Designing an antibody against an Enterobacterales toxin

A lysine on a loop, with a second lysine right beside it, is the landmark of this site on a toxin from Enterobacterales. The rest of the site includes a strand carrying two aromatic residues and a helical surface that mixes polar and hydrophobic side chains.

The target sequence, which may be one domain of the toxin: MYKLSELADEDIYNIASYTIRHFGVTQAKLYHENLAKVFELLAKNPELGAECNWICSDIRRFQYKKHGIYYITLSNDILISRVLHQSIDIDVQDFPEHE

The starting antibody Fv: VH: QVQLQESGPGLVKPSQTLSLTCSFSGFSLSTFDVGVGWIRQPSGKGLEWLAYIEYDDDKNYNPSLKSRLTISKDTSKNQVSLKITSVTAADTAVYFCARTAWDFYAYWGQGTLVTVSS VL: DIQMTQSTSSLSASVGDRVTITCRASQRVDSMLAWYQQKPGKAVKLLIYYGKLLQSGVPSRFSGSGSGTDYTLTISSLQQEDFATYFCQQTNSYPWTFGQGTKLEIK

Predicted structure:
């Protein structure tokens, strides 16, 4: 099971908007479905992502296409913290605190 | 059904330009999240990644071949092309094209042999 | 560049054997690792992606394990059709690179 942070929801919305604009609704739906499959994969296999100690101690990063998926392990779930293009400067990005 | 097939000249003389074409079916390179790459294998040796082109025309090249490589696509013809300039005997190999899934080469062509000989 | 090293260039084994092939990356590849099977005259076949996930249509006797820099392909009970050359590949950073290959031969 996975949860999305508010920032991750915005990230995913922006990806979908870009994809619709440049490739159409069908391609945006396909990418959205594939992202959901990746999030489920990470929920079942949280160790797949690399530890990202330079961001904070519990965050992991998983590469999917041109995006880094940043997440933390909760007691029964994972929290998808951000979905950022690989070219983005991580040092200037906000990451949500988990509850 | 995804299929890829390489075509090339078979024999090329040293210093000439090698041109290869990958013709594919069962997918379109205008589809989000799809890419096609070129890999080569000299006889009895390992695989060497050459170049990769994605749906959005993003291109990546093996820096060991530097500026000798040019990859391009023709989405309307379902083709990807690779050119290698100034070939030598070291460019003799079987050349493969392949399509990615999950950033890994899930579908490969059968390969085409190219021999560089005077 | 990330170098992928398969320290064993060839292995001899018998049908029914458990076979392990290793691959080491010069830098962390963070599960961006695949295993391929190559037989003469046939298209290369993807076996394992993301270090441990089995590609559709691949027999369950194949498994992948490892993390960071050290990865392993295991064939739990070798079959006649498994005699082939096996390559690892990383896709964590460009240039994408392959290991040198491990040829699995009949004993």
């Amino acid at each position: 099971m996975y949860k999305l942070s508010e920032l991750a929801d915005e990230d995913i919305y922006n990806i979908a908007s870009y994809t619709i604009r440049h490739f159409g609704v069908t391609q945006a739906k396909l990418y959205h479905e594939n992202l959901a499959k990746v999030f489920e994969l990470l929920a079942k296999n949280p160790e797949l992502g690399a530890e990202c100690n330079w961001i904070c101690s519990d965050i992991r990063r998983f590469q999917y296409k041109k995006h880094g998926i940043y997440y933390i392990t909760l007691s029964n779930d994972i929290l998808i913290s951000r979905v950022l293009h690989q070219s983005i400067d991580i040092d200037v990005q906000d990451f949500p605190e988990h509850e | 059904q995804v299929q890829l097939q390489e075509s090339g000249p078979g024999l090329v003389k040293p210093s000439q330009t090698l041109s290869l074409t990958c013709s594919f079916s069962g997918f379109s390179l205008s589809t989000f999240d799809v890419g096609v790459g070129w890999i080569r294998q000299p006889s009895g040796k390992g695989l060497e990644w050459l170049a990769y082109i994605e749906y959005d025309d993003d291109k990546n090249y093996n820096p060991s071949l530097k500026s000798r490589l040019t990859i391009s696509k023709d989405t309307s013809k379902n083709q990807v092309s690779l050119k290698i300039t100034s070939v030598t005997a070291a460019d003799t190999a079987v050349y493969f094209c392949a399509r990615t899934a999950w950033d890994f080469y899930a579908y490969w062509g059968q390969g085409t042999l190219v021999t560089v000989s005077s | 560049d990330i170098q992928m090293t398969q320290s064993t260039s060839s292995l001899s084994a018998s049908v029914g054997d458990r076979v392990t092939i290793t691959c080491r990356a010069s830098q962390r590849v963070d599960s961006m690792l695949a295993w391929y099977q190559q037989k003469p005259g046939k298209a290369v076949k993807l076996l394992i992606y993301y270090g441990k996930l089995l590609q559709s249509g691949v027999p369950s006797r194949f498994s992948g394990s490892g993390s960071g820099t050290d990865y392993t392909l295991t064939i739990s009970s070798l079959q006649q059709e498994d005699f082939a050359t096996y390559f690892c590949q990383q896709t964590n950073s460009y240039p994408w690179t392959f290991g040198q290959g491990t040829k699995l031969e009949i004993k």

All structures and outcomes here come from computed models of the complex and ratings of their interfaces, not from measurement. Antibody residues are marked VH or VL and numbered sequentially along each chain.

At the start, acidic VH residues pair with the target's two lysines, Lys65 and Lys66, while VL lies against target Leu41, Leu48 and Phe62. Each variant is made from, and compared with, the best design so far, called the reference.

1. Q: VH Phe32 in CDR-H1 rests against target Phe23 and Tyr31, and VH Asp103 in CDR-H3 forms a salt bridge with Lys65. What does VH Phe32Ser/Asp103Glu do? A: The variant is predicted to bind more tightly and becomes the reference. The serine only brushes target Gln27 and Leu30, the glutamate hydrogen-bonds to the Lys65 backbone, and VL Lys52 stops packing against target Asn45. Removing the ring may let the loops settle differently, though neither mutation can be credited alone.

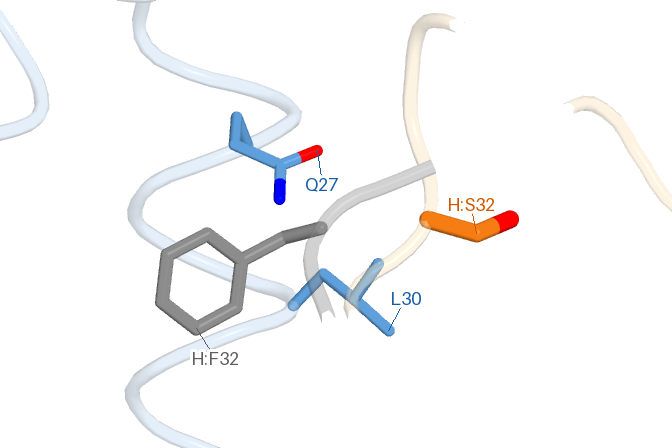
VH Phe32Ser near target Gln27 and Leu30, with the old binder laid onto the new pose, the old side chain gray, the new one orange and target residues blue. These views use one predicted model apiece and draw its polar contacts as dashes; some don't hold up in repeat predictions, and the text doesn't count them.

2. Q: VH Val36 has no steady target contact, VH Glu54 grazes Lys65, VH Trp102 lies on target Lys37, Val38 and Leu41, and VL Lys52 pairs with target Glu47. How does VH Val36Ala/Glu54Asp/Trp102Asn with VL Lys52Val fare? A: It is far inferior by the score. The pose shifts, taking VH Asn102 to target Tyr13 and VL Val52 to target Lys29, while the other two new residues make no steady contact. Losing a hydrophobic contact and a salt bridge together may unseat the antibody.

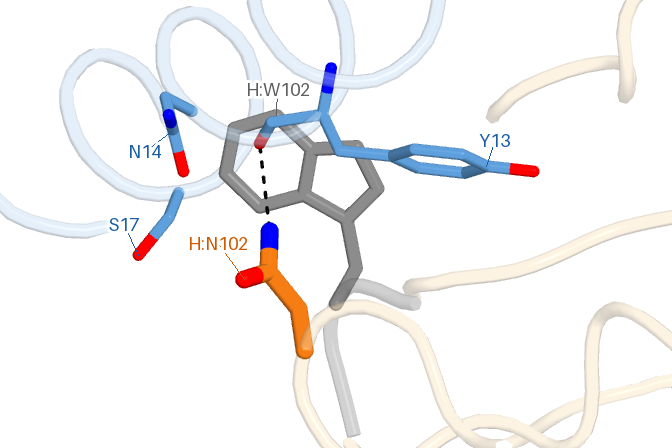
VH Trp102Asn with target Tyr13, Asn14 and Ser17, the old binder laid onto the new pose.

3. Q: VL Leu53 in CDR-L2 sits against target Leu41. What happens with VL Leu53Ser? A: This single mutation is predicted to weaken binding greatly, and the model finds no reliable placement for the antibody. A small hydroxyl side chain is probably a poor substitute for leucine beside this hydrophobic patch, although the leucine may also support its own loop.

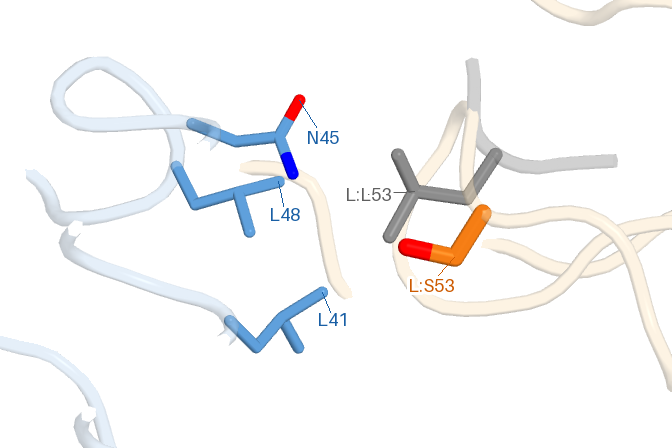
VL Leu53Ser with target Leu41, Asn45 and Leu48.

4. Q: VH Asp33 contacts target Tyr31 and Lys65, VH Val34 and VH Tyr55 skim Lys65 and Gln27 respectively, and VL Tyr50 meets target Leu41 and Phe62. What comes of VH Asp33Trp/Val34Gly/Tyr55Glu with VL Tyr50Phe? A: Predicted binding is about the same, so the reference stays. The tryptophan covers target Leu30, Asn34 and Tyr64, the glycine still skims Lys65, and the glutamate forms a salt bridge to it. The phenylalanine adds target Leu48, and VL Leu53 reaches target Asn45. These added contacts do not explain the flat result.

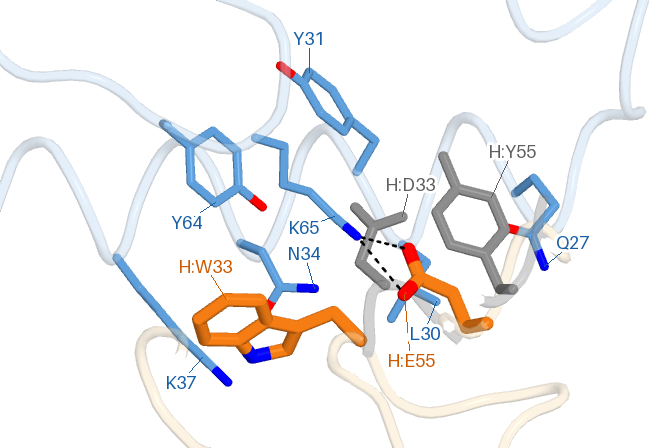
VH Asp33Trp/Tyr55Glu with target Gln27, Leu30, Asn34, Tyr64 and Lys65 among the residues drawn.

5. Q: VH Ser32 lightly touches target Gln27 and Leu30, and VH Glu103 bonds to the Lys65 backbone. What is the effect of VH Ser32Thr/Glu103Tyr? A: The pair is expected to hurt. Threonine keeps the same light contacts, while tyrosine leans on Lys65 without the hydrogen bond. Losing that bond and a negative charge near the lysine is a plausible cause, but the mutations are not separated here.

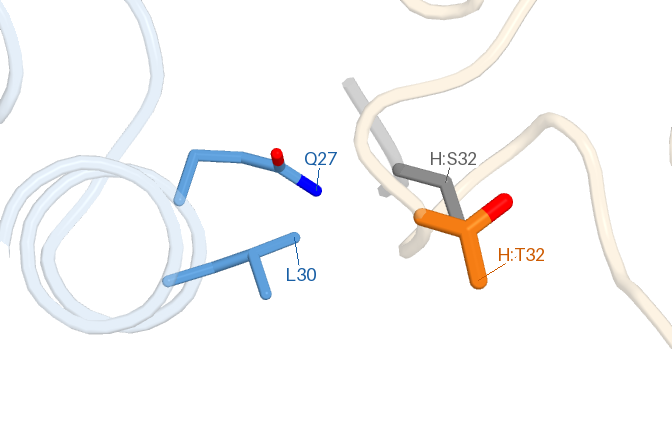
VH Ser32Thr beside target Gln27 and Leu30.

6. Q: What does VH Ser32Trp do on its own, where the serine just reaches target Gln27 and Leu30? A: The variant is predicted to bind more weakly. Tryptophan spreads over target Leu30, Tyr31, Asn34 and Tyr64, yet VL Asp30 loses its contact with target Ala50. Bulk at this position may tilt the antibody, gaining local contact at the expense of the overall fit.

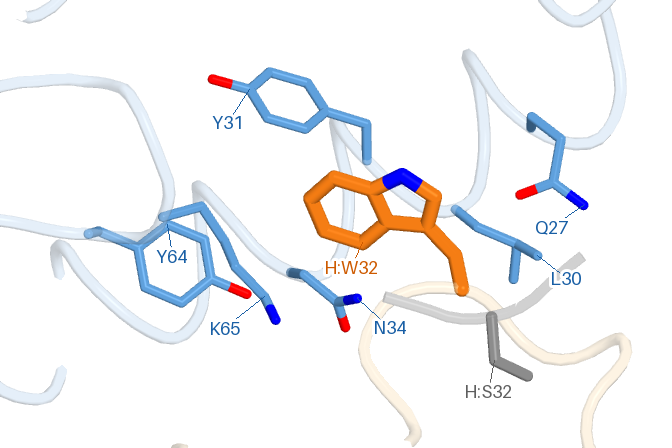
VH Ser32Trp with target Gln27, Leu30, Tyr31, Asn34, Tyr64 and Lys65.

7. Q: VH Thr31 grazes target Gln27 and Leu30, while VL Tyr50 presses on target Leu41 and Phe62. How does VH Thr31Leu with VL Tyr50Val compare? A: It is inferior by the score. The leucine meets Leu30, and the valine touches Leu48 and Phe62 but not Leu41. VH gains contacts with target Gln27, Phe23 and Tyr64, but VH Trp102 leaves Lys37 and VH Glu103 loses its bond to Lys65. Valine may fill the hydrophobic patch less well than a ring, though either mutation could drive the rearrangement.

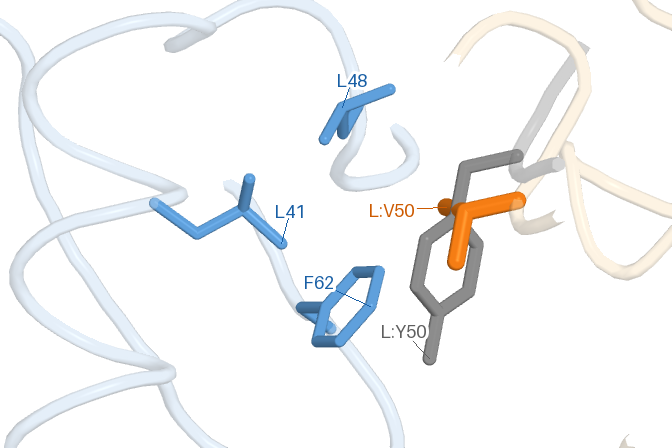
VL Tyr50Val with target Leu41, Leu48 and Phe62.

8. Q: VH Asp33 lies against target Tyr31 and Lys65, and VL Asp30 against target Ala50, while VH Glu54 and VL Ser31 brush Lys65 and Leu48 respectively. What follows from VH Asp33Tyr/Glu54Leu with VL Asp30Ser/Ser31Asn? A: Binding is predicted to be much weaker, with a pose too uncertain to read contacts from. Three acidic side chains disappear, two of them near Lys65, so a poorer charge match is one possible reason.

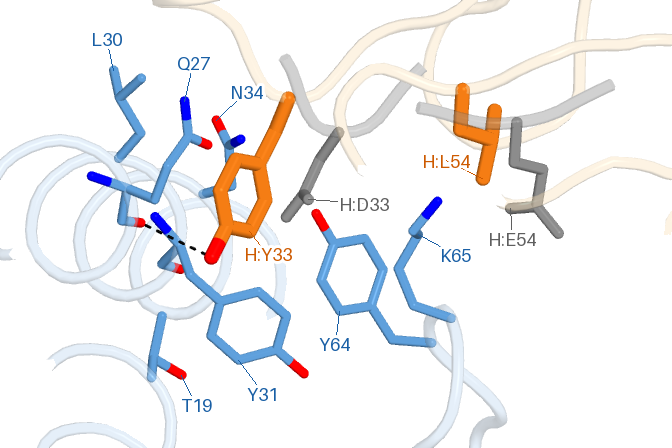
VH Asp33Tyr/Glu54Leu with target residues including Gln27, Tyr31, Asn34, Tyr64 and Lys65.

9. Q: VH Trp102 covers target Lys37, Val38 and Leu41. What does VH Trp102Ala change? A: The score hardly moves, and the reference keeps its tryptophan. Alanine makes no steady contact, while VH Glu54 gains a salt bridge with target Lys66. Either the large ring contributes less than its contacts suggest, or the new charge pair makes up for its loss.

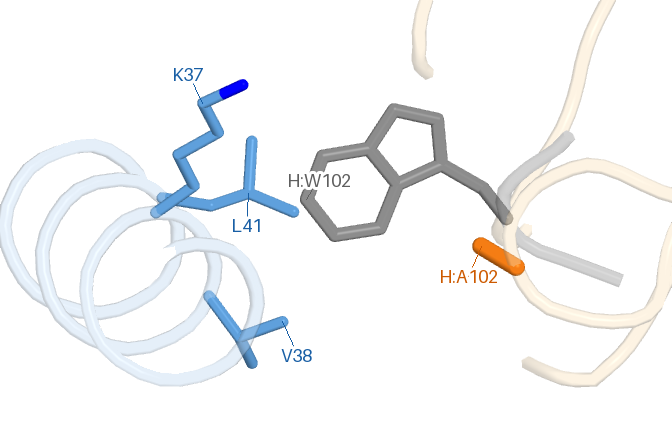
VH Trp102Ala with target Lys37, Val38 and Leu41.

10. Q: VH Thr31 and VH Ser32 skim target Gln27 and Leu30, VH Asp33 meets target Tyr31 and Lys65, and VH Trp102 rests on the helix around Val38. What about VH Thr31Ser/Ser32Gly/Asp33Gly/Trp102Asp? A: The combination is expected to hurt badly, and no dependable pose emerges. Adjacent glycines could make CDR-H1 too flexible, and the new aspartate would put a charge beside hydrophobic target residues.

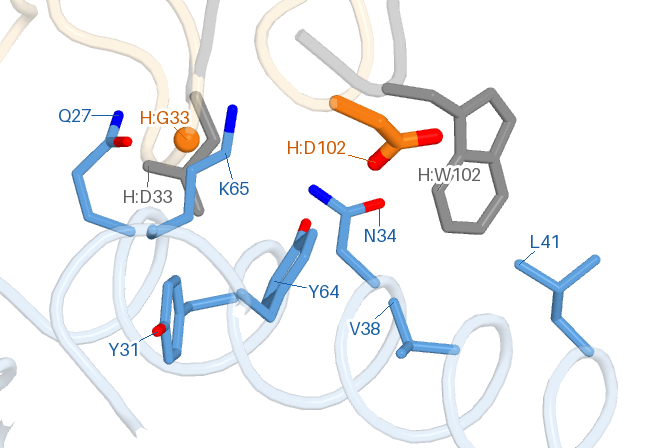
VH Asp33Gly/Trp102Asp with target residues including Tyr31, Val38, Leu41 and Lys65.

11. Q: With VH Ser32 only glancing off target Gln27 and Leu30, how does VH Ser32Gly fare alone? A: Predicted binding is essentially unchanged, and serine stays. The glycine backbone hydrogen-bonds to Gln27, and VL Lys52 regains contact with target Asn45. The serine hydroxyl appears dispensable, and this glycine alone does not account for the previous result.

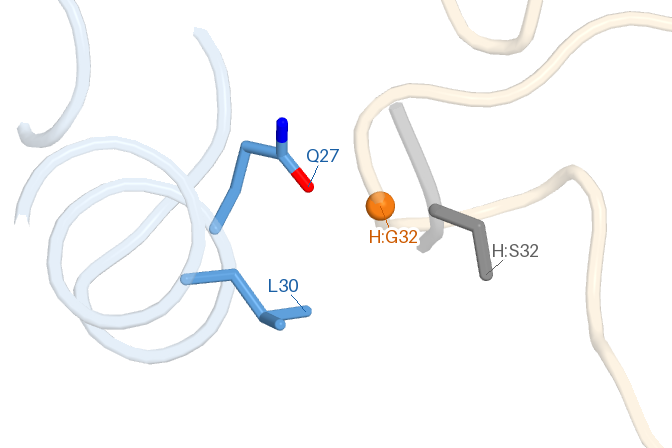
VH Ser32Gly beside target Gln27 and Leu30.

12. Q: VH Trp102 contacts target Lys37, Val38 and Leu41, and VL Lys52 forms a salt bridge with target Glu47. Where does VH Trp102Asp with VL Lys52Asn land? A: It is far inferior by the score, and the antibody cannot be placed with confidence. Since alanine is tolerated at VH 102, losing the ring is unlikely to be the whole reason. A carboxylate near hydrophobic residues, the missing partner for Glu47, or both may be responsible.

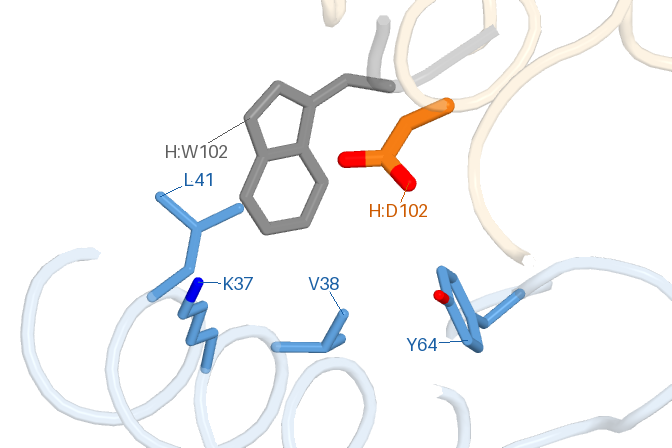
VH Trp102Asp with target Lys37, Val38, Leu41 and Tyr64.

13. Q: VH Asp33 sits against target Tyr31 and Lys65. What does VH Asp33Gln do? A: It is predicted to strengthen binding, and the variant becomes the reference. Glutamine hydrogen-bonds to the backbones of target Gln27 and Tyr31 and the side chains of Gln27 and Asn34, while resting against Leu30 and Tyr31. Its own backbone bonds to Lys65, and VH Glu103 gains a salt bridge with that lysine. Glutamine reaches farther than aspartate and can donate as well as accept hydrogen bonds, which likely suits the polar groups of this helix.

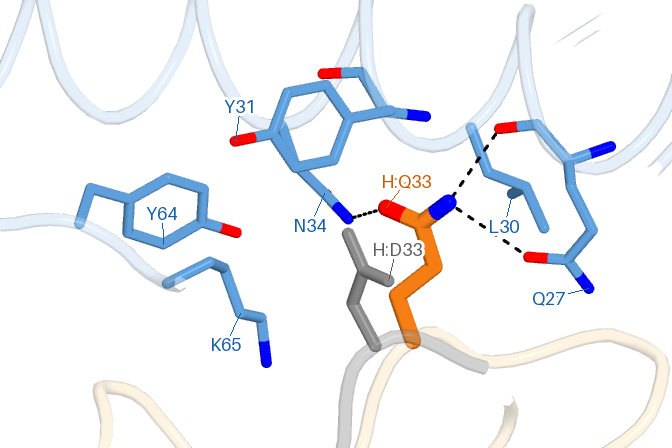
VH Asp33Gln with target Gln27, Leu30, Tyr31, Asn34, Tyr64 and Lys65.

14. Q: VL Tyr50 now touches target Leu41, Leu48 and Phe62, whereas VH Asn60, VL Met32 and VL Gln55 have no steady target contact. What results from VH Asn60His with VL Met32Phe/Tyr50Phe/Gln55Glu? A: The variant is superior by the score, and all four mutations pass into the reference. VL Phe32 reaches target Phe62, VL Phe50 keeps the tyrosine's contacts, and the other two still make no steady contact. VH Glu54 loses a salt bridge with Lys65, and VL Leu53 comes off Leu41. Added aromatic packing around Phe62 may outweigh those losses, but no single mutation is isolated.

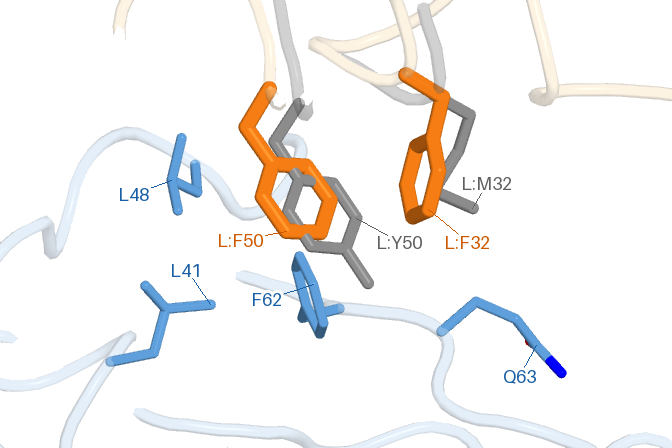
VL Met32Phe/Tyr50Phe with target Leu41, Leu48, Phe62 and Gln63.

15. Q: VH Glu103 pairs with target Lys65, and VL Phe32 lies against target Phe62. How does VH Glu103Tyr with VL Phe32Glu turn out? A: It is predicted to bind far more weakly and is set aside. Tyrosine touches Lys65 but cannot form the salt bridge, and the new glutamate has no steady contact. VH Glu54 picks up Lys65 and VH Trp102 reaches target Tyr64, apparently too little to replace a charge pair and an aromatic contact lost together.

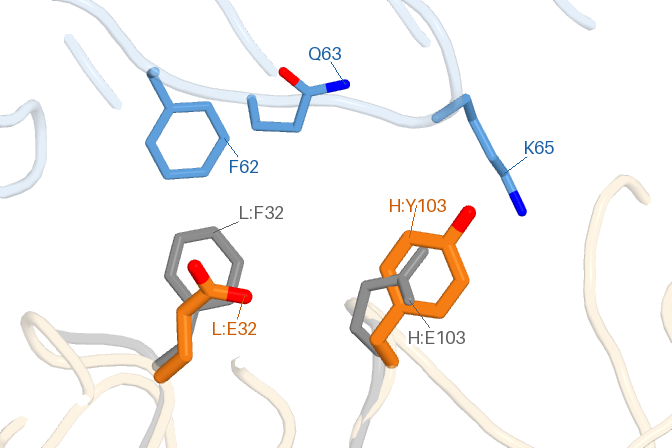
VH Glu103Tyr and VL Phe32Glu with target Phe62, Gln63 and Lys65.

The best design overall is variant 14: VH: QVQLQESGPGLVKPSQTLSLTCSFSGFSLSTSQVGVGWIRQPSGKGLEWLAYIEYDDDKHYNPSLKSRLTISKDTSKNQVSLKITSVTAADTAVYFCARTAWEFYAYWGQGTLVTVSS VL: DIQMTQSTSSLSASVGDRVTITCRASQRVDSFLAWYQQKPGKAVKLLIYFGKLLESGVPSRFSGSGSGTDYTLTISSLQQEDFATYFCQQTNSYPWTFGQGTKLEIK

It carries VH Phe32Ser/Asp33Gln/Asn60His/Asp103Glu and VL Met32Phe/Tyr50Phe/Gln55Glu. It is far superior to the start by the score, and its predicted interface is moderately confident.

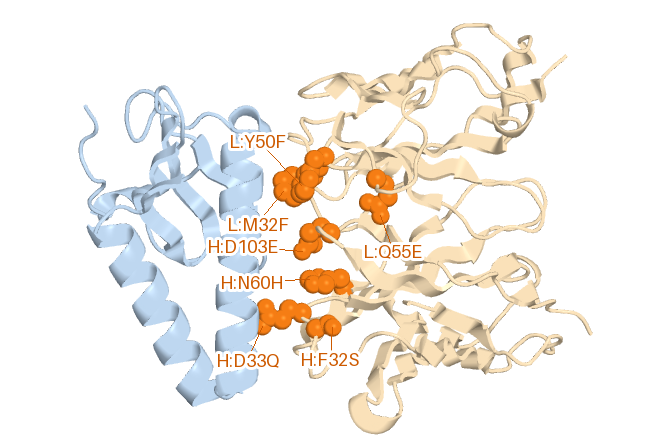
The whole final complex, with the target pale blue, the binder pale orange and side chains that differ from the start as orange spheres.

Against this target, the predictions favor three kinds of contact. Along the helix from target Gln27 to Asn34, they favor a hydrogen-bonding glutamine at VH 33, beside a small serine or glycine at VH 32. At the lysine loop they favor acids, with VH Glu103 facing Lys65 and VH Asp56 and VH Asp58 facing Lys66, though those aspartates were never varied. Around target Leu41, Leu48 and Phe62 they favor aromatic rings at VL 32 and VL 50 and leucine at VL 53, with VL Lys52 pairing with nearby Glu47. VH 102 accepts either tryptophan or alanine.

The clearest things to avoid, each predicted from a single mutation, are tryptophan at VH 32 and serine at VL 53. Tyrosine at VH 103, aspartate or asparagine at VH 102, valine at VL 50, glutamate at VL 32 and loss of VL Lys52 also look unfavorable, but that evidence comes only from variants with several mutations.